Side-chain replacements in an antibody Fv against a CHC2-type zinc finger protein

The target is a zinc finger CHC2-type domain-containing protein from Mucilaginibacter.

Target sequence: MSASHSLSPVQADLVRIVSKYVLLEESRRNLKGRCPFHKDQATSLMVSPEKNIFQCFGCGKGGGPVEFVMAIEHKTREEAIQMIAASHA

Starting Fv, numbered sequentially along each chain: VH: QVQLVQSGAEVKKPGASVKVSCKASGYNFLFGLLHWVRQAPGQGLEWMGWISPFFGKSNYAQKVQGRVTMTADTSTSTAYMDLRSLRSDDTAVYYCARLDTIGIENVWGQGTTVTVSS VL: DIVMTQTPLSLSVTPGQPASISCKSSQSLLDSRGYTELYWYLQKPGQPPQLLIYEASNRYSGVPDRFSGSGSGTDFTLKISRVEAEDVGIYYCMQRLTQRLTFGQGTKVEIK

Backbone model:
């Protein structure tokens, strides 16, 4: 179901966002994948669904949904917030 | 304002261990990596490793591999660097540093002097 | 690990004159998104390093415009257009491409 008239701005699901760019596979309580921010020949990207946090152990990028969109789309924090909100509207 | 505050100076004998603390404030401690860098007297900067506080994963420089353990306590927002089997060439100032790649943060602790002498 | 080589290792400059420091990396520092992971630091006596230039050419907040960075790939330059007394210290280049950080040997800049 798409967002209806009364939905508040979204607390974005990081797994859903990252999955648009990265094939994620299960790794115990987390997900892992090939980092999209550098030439990753391993599965250096880790995502915690529980805490809604990602971290790449290769390039060092990490944070939440806003930080991921800032990095992947080359957006300011404000632009990333607006992008996330629009995608959940 | 992001701030990293380190524990005080230490004097150790060869063969002992040292544990340096780094208390973080002003950002989400779970985000990103925390690096440890040391500097021997009159020498350049030498990277020692990093810790990912939430994930508990770490990566160490080859020179200290097997002698160092980096940990984090997320409930107190404090990172630790434990260096074992100390030698005189471990005498250095030890820094923790947050070098965020997304927000362009560059914050270093004040440094912790560790002196190893017999 | 990526080797960073600075030249010169020492530089004595008349106040108001320019200074230039070279840094060469053993491999390209360009990441897959087009950012160059090269950073310049100044360490004043008794202080932690402070960031001057990020991503090869961008001045960090509060850094005077007499500092500029340039270069790409493996060859990088830090320039100080007019050296002032407060610029004394040791300058380091650093790469962060792999998060296994490596630094140049440092360039000591002093006023003569």
């Amino acid at each position: 179901m798409s967002a209806s008239h009364s939905l508040s701005p979204v607390q974005a699901d990081l797994v859903r966002i990252v999955s648009k760019y990265v094939l994620l596979e299960e790794s115990r309580r987390n997900l892992k994948g090939r980092c999209p921010f550098h030439k990753d020949q391993a599965t250096s990207l880790m995502v915690s669904p529980e805490k809604n946090i990602f971290q790449c152990f290769g390039c060092g990028k990490g944070g939440g949904p806003v930080e991921f969109v800032m990095a992947i789309e080359h957006k300011t924090r404000e632009e990333a917030i607006q992008m996330i909100a629009a995608s959940h509207a | 304002q992001v701030q990293l505050v380190q524990s005080g100076a230490e004097v150790k004998k060869p063969g002992a261990s040292v544990k340096v603390s780094c208390k973080a404030s002003g950002y989400n401690f779970l985000f990103g990596l925390l690096h440890w860098v040391r500097q021997a007297p009159g020498q350049g900067l030498e990277w020692m490793g990093w810790i990912s506080p939430f994930f508990g994963k770490s990566n160490y420089a080859q020179k200290v591999q097997g002698r160092v353990t980096m940990t984090a306590d997320t409930s107190t927002s404090t990172a630790y660097m434990d260096l074992r089997s100390l030698r005189s060439d471990d005498t250095a100032v030890y820094y923790c540093a947050r070098l965020d790649t997304i927000g362009i943060e560059n914050v270093w602790g004040q440094g912790t002097t560790v002196t190893v002498s017999s | 690990d990526i080797v960073m080589t600075q030249t010169p290792l020492s530089l004595s400059v008349t106040p108001g004159q320019p200074a230039s420091i070279s840094c060469k990396s053993s491999q390209s520092l360009l990441d897959s998104r087009g950012y160059t992971e090269l950073y310049w630091y100044l360490q004043k006596p008794g202080q932690p390093p402070q960031l001057l230039i990020y991503e090869a050419s961008n001045r960090y907040s509060g850094v005077p415009d007499r500092f500029s960075g340039s270069g790409s790939g493996t060859d990088f330059t830090l320039k100080i257009s007019r050296v002032e007394a407060e610029d004394v210290g040791i300058y380091y280049c650093m790469q962060r491409l792999t998060q296994r950080l490596t630094f140049g040997q440092g360039t000591k800049v002093e006023i003569k």

All structures and effects on binding described here are computed predictions, not measurements.

Trial 1. VH F31L: predicted binding deteriorates versus the starting design. In CDR-H1, Phe31 rests against target Ile53, Gly63, Gly64 and Glu67. The variant cannot be placed reliably on the target, so the cost of losing the ring's reach can only be inferred.

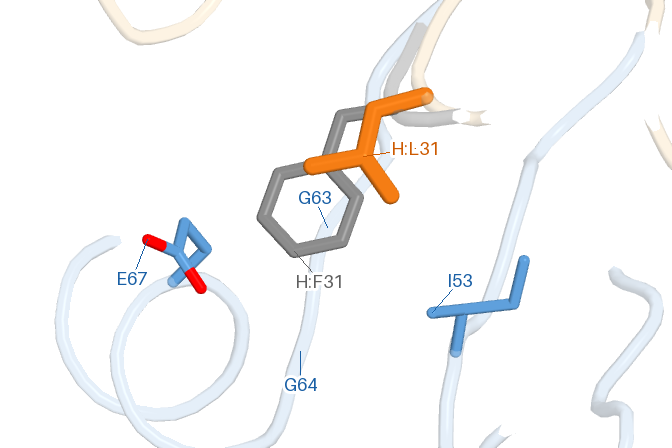
VH F31L near target Ile53, Gly63, Gly64 and Glu67, with the old side chain gray, the new one orange and target residues blue. Dashes in these pictures mark polar contacts in a single prediction; the text counts only contacts that most of the models share.

Trial 2. The VH L33F variant is set against the starting design, and its predicted binding is superior. Leu33 in CDR-H1 touches target Gln55 and Gly60. Phenylalanine keeps both contacts and also reaches target Phe57, which suggests a useful pairing of aromatic rings. The replacement is carried forward.

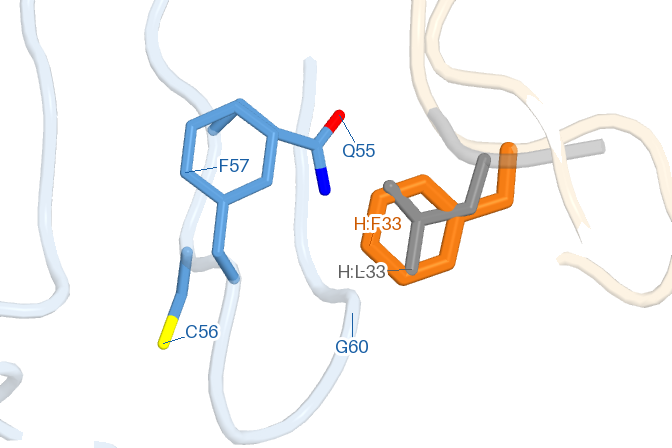
VH L33F with target Gln55, Phe57 and Gly60.

Trial 3. VL Q99Y is flagged as probably looser, by prediction, than the best design so far. Gln99 in CDR-L3 hydrogen-bonds to the backbone of target Cys59. Tyrosine still lies against target Cys59 and Gly60 but loses that bond, and another between VH Thr101 and target Lys61 disappears. Despite new contacts elsewhere, the bulky ring seems poorly suited to this stretch of backbone.

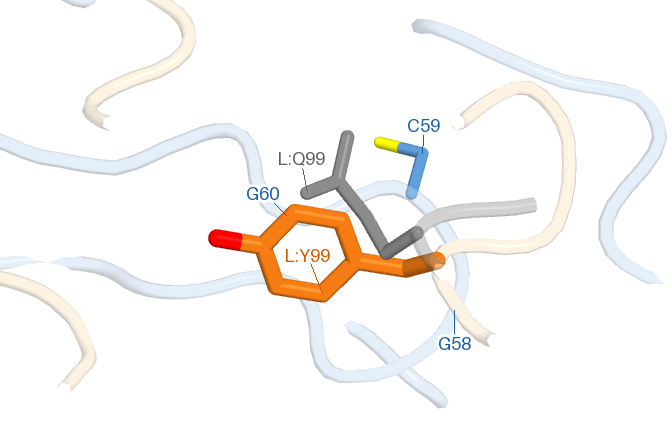
VL Q99Y beside target Gly58, Cys59 and Gly60.

Trial 4. Consequence of VH K57M: greatly weakened predicted binding. Lys57 in CDR-H2 lies against target Phe57. Methionine offers a similarly flexible chain without the charge, and the variant has no dependable pose. The charge may matter, since cations can interact favorably with aromatic rings.

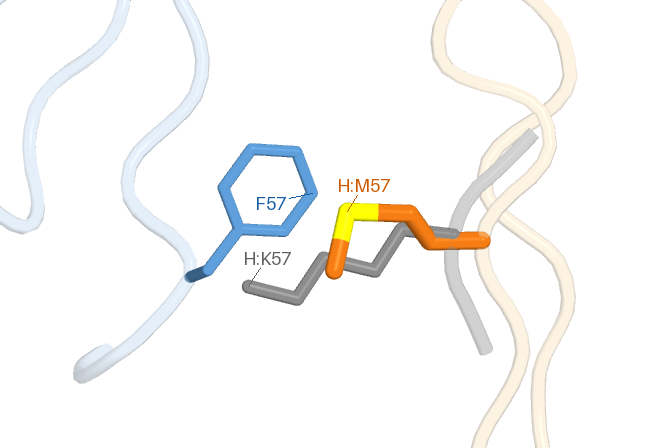
VH K57M beside target Phe57.

Trial 5. The VL R33V variant is assessed here, and its modelled binding is weaker than that of the best design so far. Arg33 in CDR-L1 touches target Phe37. Valine keeps that contact and adds packing and a backbone hydrogen bond with target His74, so the contacts do not explain the decline.

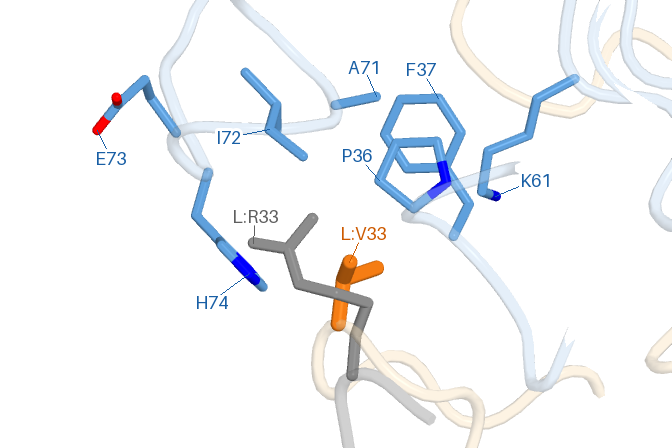
VL R33V with target Phe37, Lys61, Ala71 and His74.

Trial 6. With VH K57L, predicted affinity falls sharply. Leucine puts a branched hydrocarbon where lysine meets target Phe57, and no trustworthy pose emerges. Hydrophobicity alone appears insufficient here.

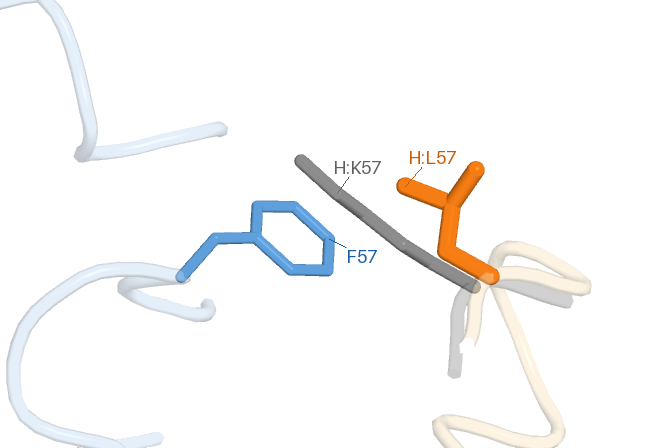
VH K57L beside target Phe57.

Trial 7. VH S52M: computed binding deteriorates greatly versus the best design so far. Ser52 in CDR-H2 sits against target Phe57, as do VH Phe33, Trp50, Phe55 and Lys57. A long methionine may overcrowd this cluster, although the variant's placement is too uncertain to show it.

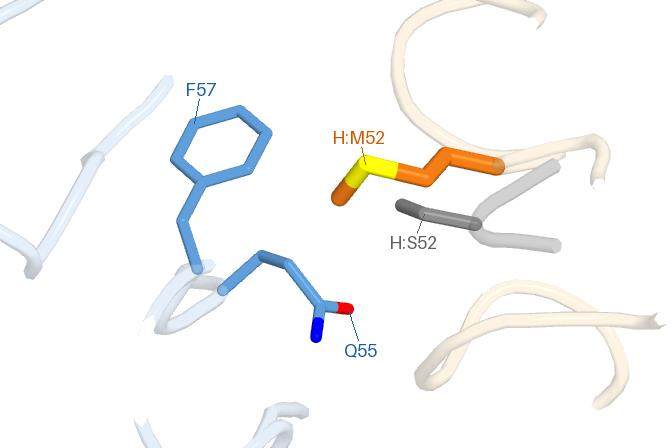
VH S52M with target Gln55 and Phe57.

Trial 8. The VH G32S+F33S+W50V variant is set against the best design so far, and its predicted binding is far inferior. The backbone of VH Gly32 hydrogen-bonds to target Gln55, while VH Phe33 and Trp50 contact target Phe57. Removing both rings plausibly strips away packing, but the new pose is unreliable and no single replacement can be blamed.

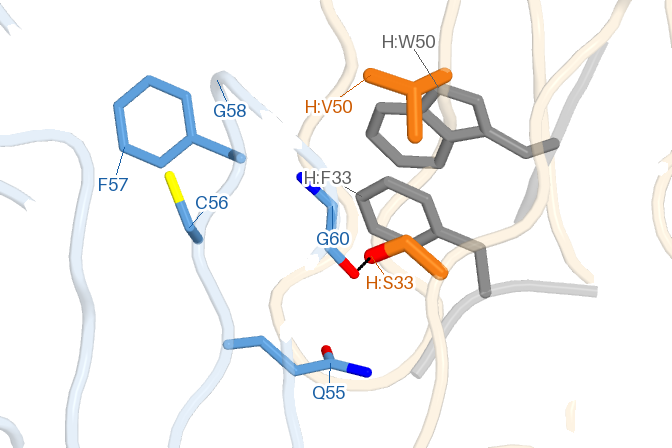
VH F33S+W50V with target Gln55, Phe57 and Gly60.

Trial 9. VH K57N is flagged as probably much looser, by prediction, than the best design so far. Asparagine is polar but short and neutral, and again the complex is poorly defined. Together with methionine and leucine, it suggests that lysine's combination of length and charge matters beside target Phe57.

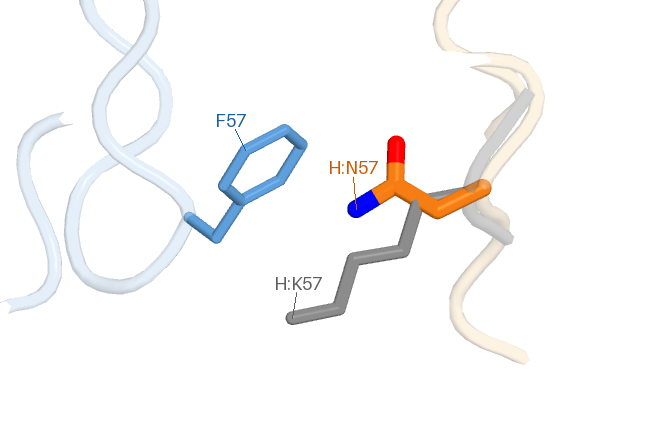
VH K57N beside target Phe57, with the variant laid onto the earlier design's pose.

Trial 10. Consequence of VL Q99S: greatly strengthened predicted binding. Where glutamine bonds to the backbone of target Cys59, serine hydrogen-bonds to the backbone of target Phe57 and Gly58 and still touches Cys59. Its own backbone also bonds with target Gly58, so the short side chain probably lets the loops approach closely. Elsewhere, VL Ser32 gains a bond to the backbone of target Pro36, and VL Glu55 takes over from VL Tyr35 in bonding to target His74. The replacement is carried forward.

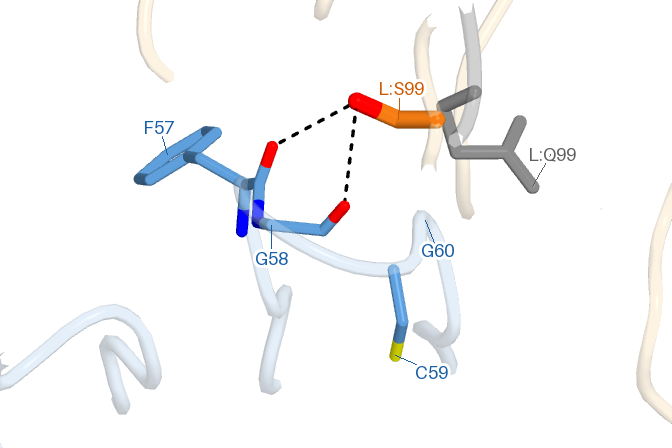
VL Q99S with target Phe57, Gly58, Cys59 and Gly60.

Trial 11. It is VH F33H that is assessed here, and its modelled binding is much weaker than that of the best design so far. Histidine hydrogen-bonds to the backbone of target Phe57 and Gly60 but gives up phenylalanine's packing against target Gln55 and Phe57. The pose shifts, and VH Phe31 loses target Gly64 and Glu67. The new polar bonds apparently cannot repay the lost packing.

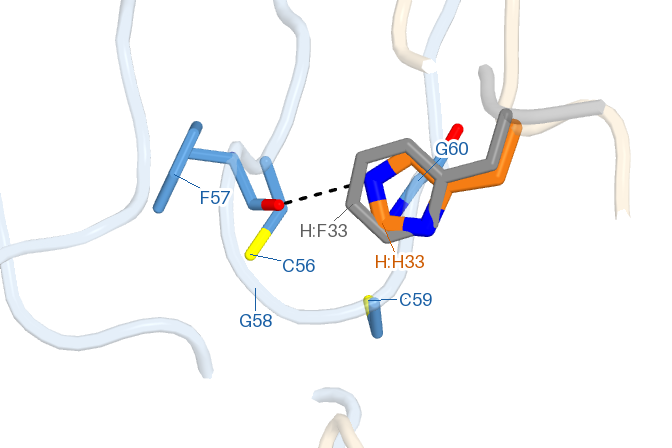
VH F33H with target Cys56 through Gly60, with the old binder laid onto the new pose.

Trial 12. With VH L30M + VH F55M + VL E55L, predicted affinity falls steeply. VH Met30 keeps target Ile53 and adds Lys51, but VH Met55 loses the contact that phenylalanine makes with target Met46. In CDR-L2, Leu55 cannot reproduce glutamate's hydrogen bond to target His74, and VL Arg33 also loses its bond to the backbone of target Ala71. Each loss may contribute, but their shares cannot be separated.

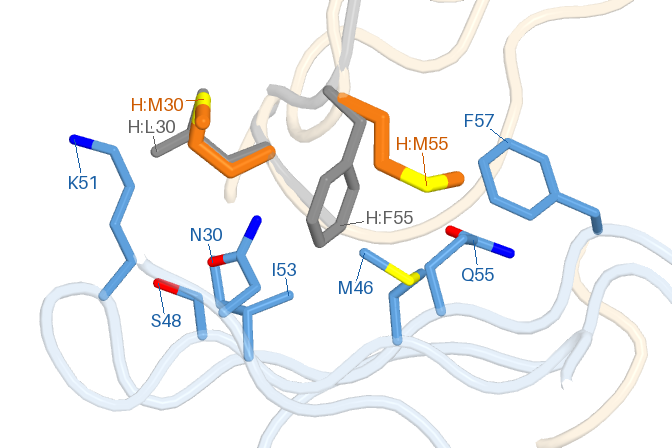
VH L30M+F55M with target Met46, Lys51, Ile53, Gln55 and Phe57.

Trial 13. VH F55L: predicted binding holds steady versus the best design so far. Leucine at this CDR-H2 position retains target Met46 and Phe57, while the contact with target Gln55 passes to VH Phe54. An aromatic ring seems dispensable here, but without a clear gain, VH Phe55 stays.

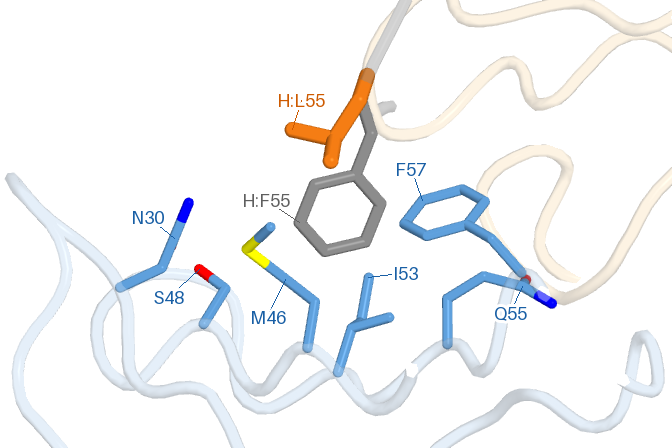
VH F55L with target Met46, Gln55 and Phe57.

Trial 14. The VH F31L + VH G103T + VL R33V variant is set against the best design so far, and its computed binding is superior. VH Leu31 retains only target Ile53. In CDR-H3, Thr103 grazes target Glu67 and Arg77, whereas glycine brushes target Met70. VL Val33 keeps target Phe37, trades a bond to target Ala71 for a backbone bond to target His74, and removes a positive charge near target Lys61, which may ease repulsion. Both VH F31L and VL R33V fare worse alone in earlier backgrounds, so the gain could reflect the threonine, the combination or the presence of VL Ser99. All three replacements are carried forward.

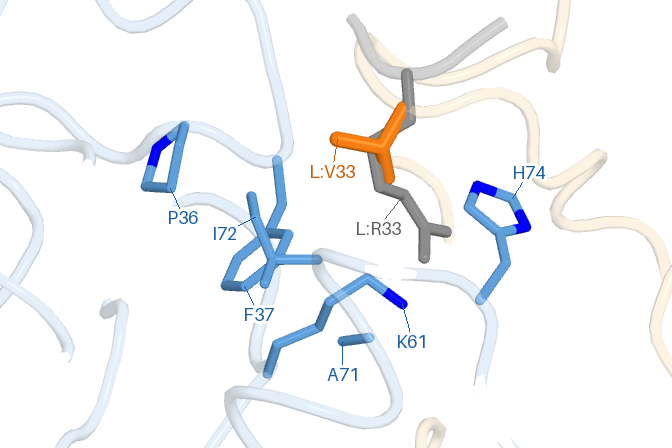
VL R33V with target Phe37, Lys61, Ala71 and His74.

Trial 15. VH L30Y is flagged as probably indistinguishable from the best design so far in predicted binding. Leu30 in CDR-H1 only skims target Lys51 and Ile53. Tyrosine settles against that lysine, but the added contact seems to count for little, and leucine stays.

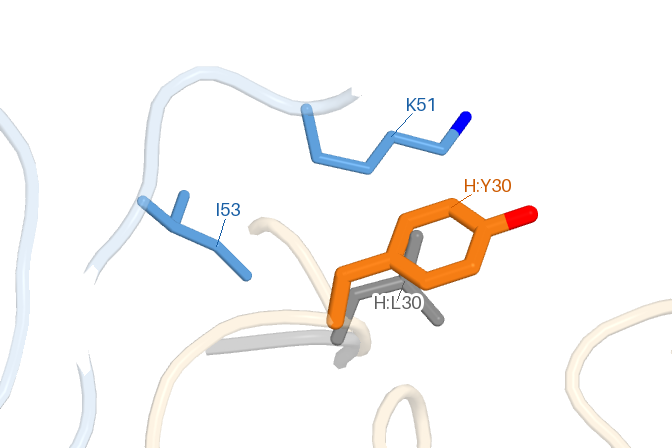
VH L30Y with target Lys51 and Ile53.

Trial 16. Consequence of VH G32Y + VH F54Q + VL S32W: weakened predicted binding. VH Tyr32 loses glycine's backbone hydrogen bond to target Gln55, although VH Leu31 and Ser52 gain bonds to that residue. VH Gln54 keeps target Lys51 and Ile53 but loses Ser48. VL Trp32 spreads across target Pro36 through Lys39 while giving up serine's bond to the Lys39 backbone. The added bulk apparently fails to offset these losses, though no replacement is isolated.

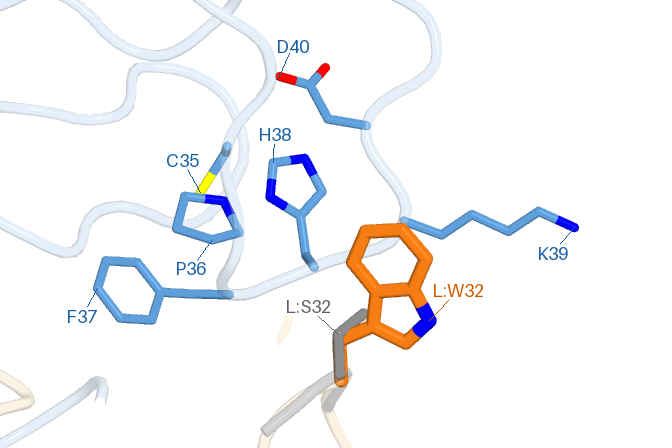
VL S32W with target Pro36, Phe37, His38 and Lys39.

Trial 17. With VH I102T, predicted affinity falls sharply. Ile102 in CDR-H3 nestles against target Lys61 and the target's helical residues Glu67, Met70 and Ala71. Threonine keeps only target Glu67, probably because it is too small and polar to cover this patch. Isoleucine stays.

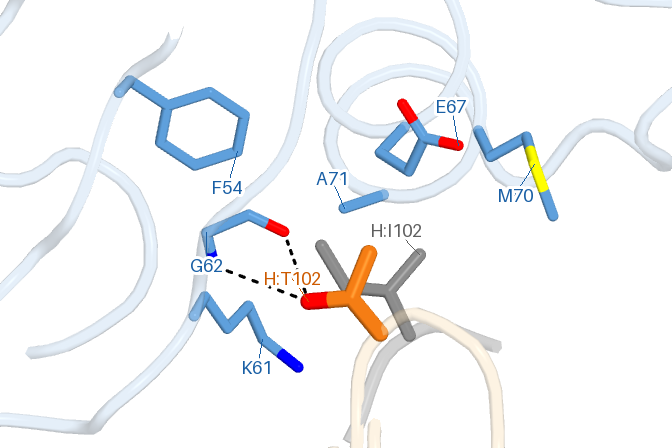
VH I102T with target Lys61, Glu67, Met70 and Ala71.

The best design overall comes from trial 14. It carries VH F31L+L33F+G103T and VL R33V+Q99S, has a confidently modelled interface, and is predicted to bind far better than the start.

Final sequences: VH: QVQLVQSGAEVKKPGASVKVSCKASGYNFLLGFLHWVRQAPGQGLEWMGWISPFFGKSNYAQKVQGRVTMTADTSTSTAYMDLRSLRSDDTAVYYCARLDTITIENVWGQGTTVTVSS VL: DIVMTQTPLSLSVTPGQPASISCKSSQSLLDSVGYTELYWYLQKPGQPPQLLIYEASNRYSGVPDRFSGSGSGTDFTLKISRVEAEDVGIYYCMQRLTSRLTFGQGTKVEIK

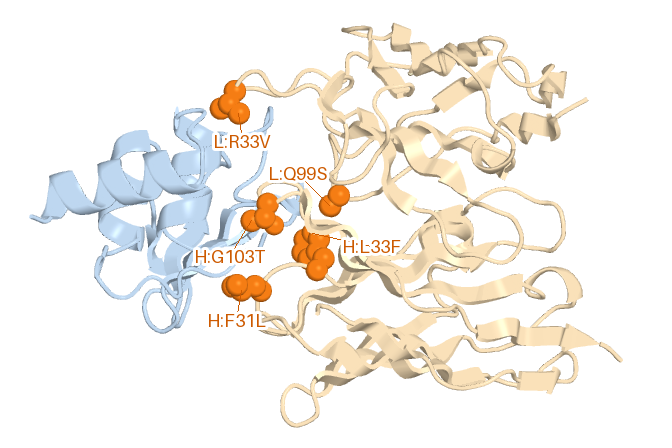
The whole final complex, with the target pale blue, the binder pale orange and side chains that differ from the start as orange spheres.

The predictions favor a binder that surrounds target Phe57 with aromatic rings at VH 33 and 50, lysine at VH 57 and a hydrophobic residue such as phenylalanine or leucine at VH 55, while VH 52 stays small. They favor serine at VL 99 to hydrogen-bond with the adjoining target backbone, and isoleucine at VH 102 to cover the target helix. The final model also has hydrogen bonds from VH Gly32, VL Ser32 and VL Tyr35, and a salt bridge between VL Glu37 and target Lys61.

VH 30 accepts leucine or tyrosine, while the choices at VH 31 and VL 33 need judging alongside the other replacements present. The predictions argue against neutral residues at VH 57, bulk at VH 52 or VL 99, and polar replacements at VH 33 or 102 that sacrifice packing.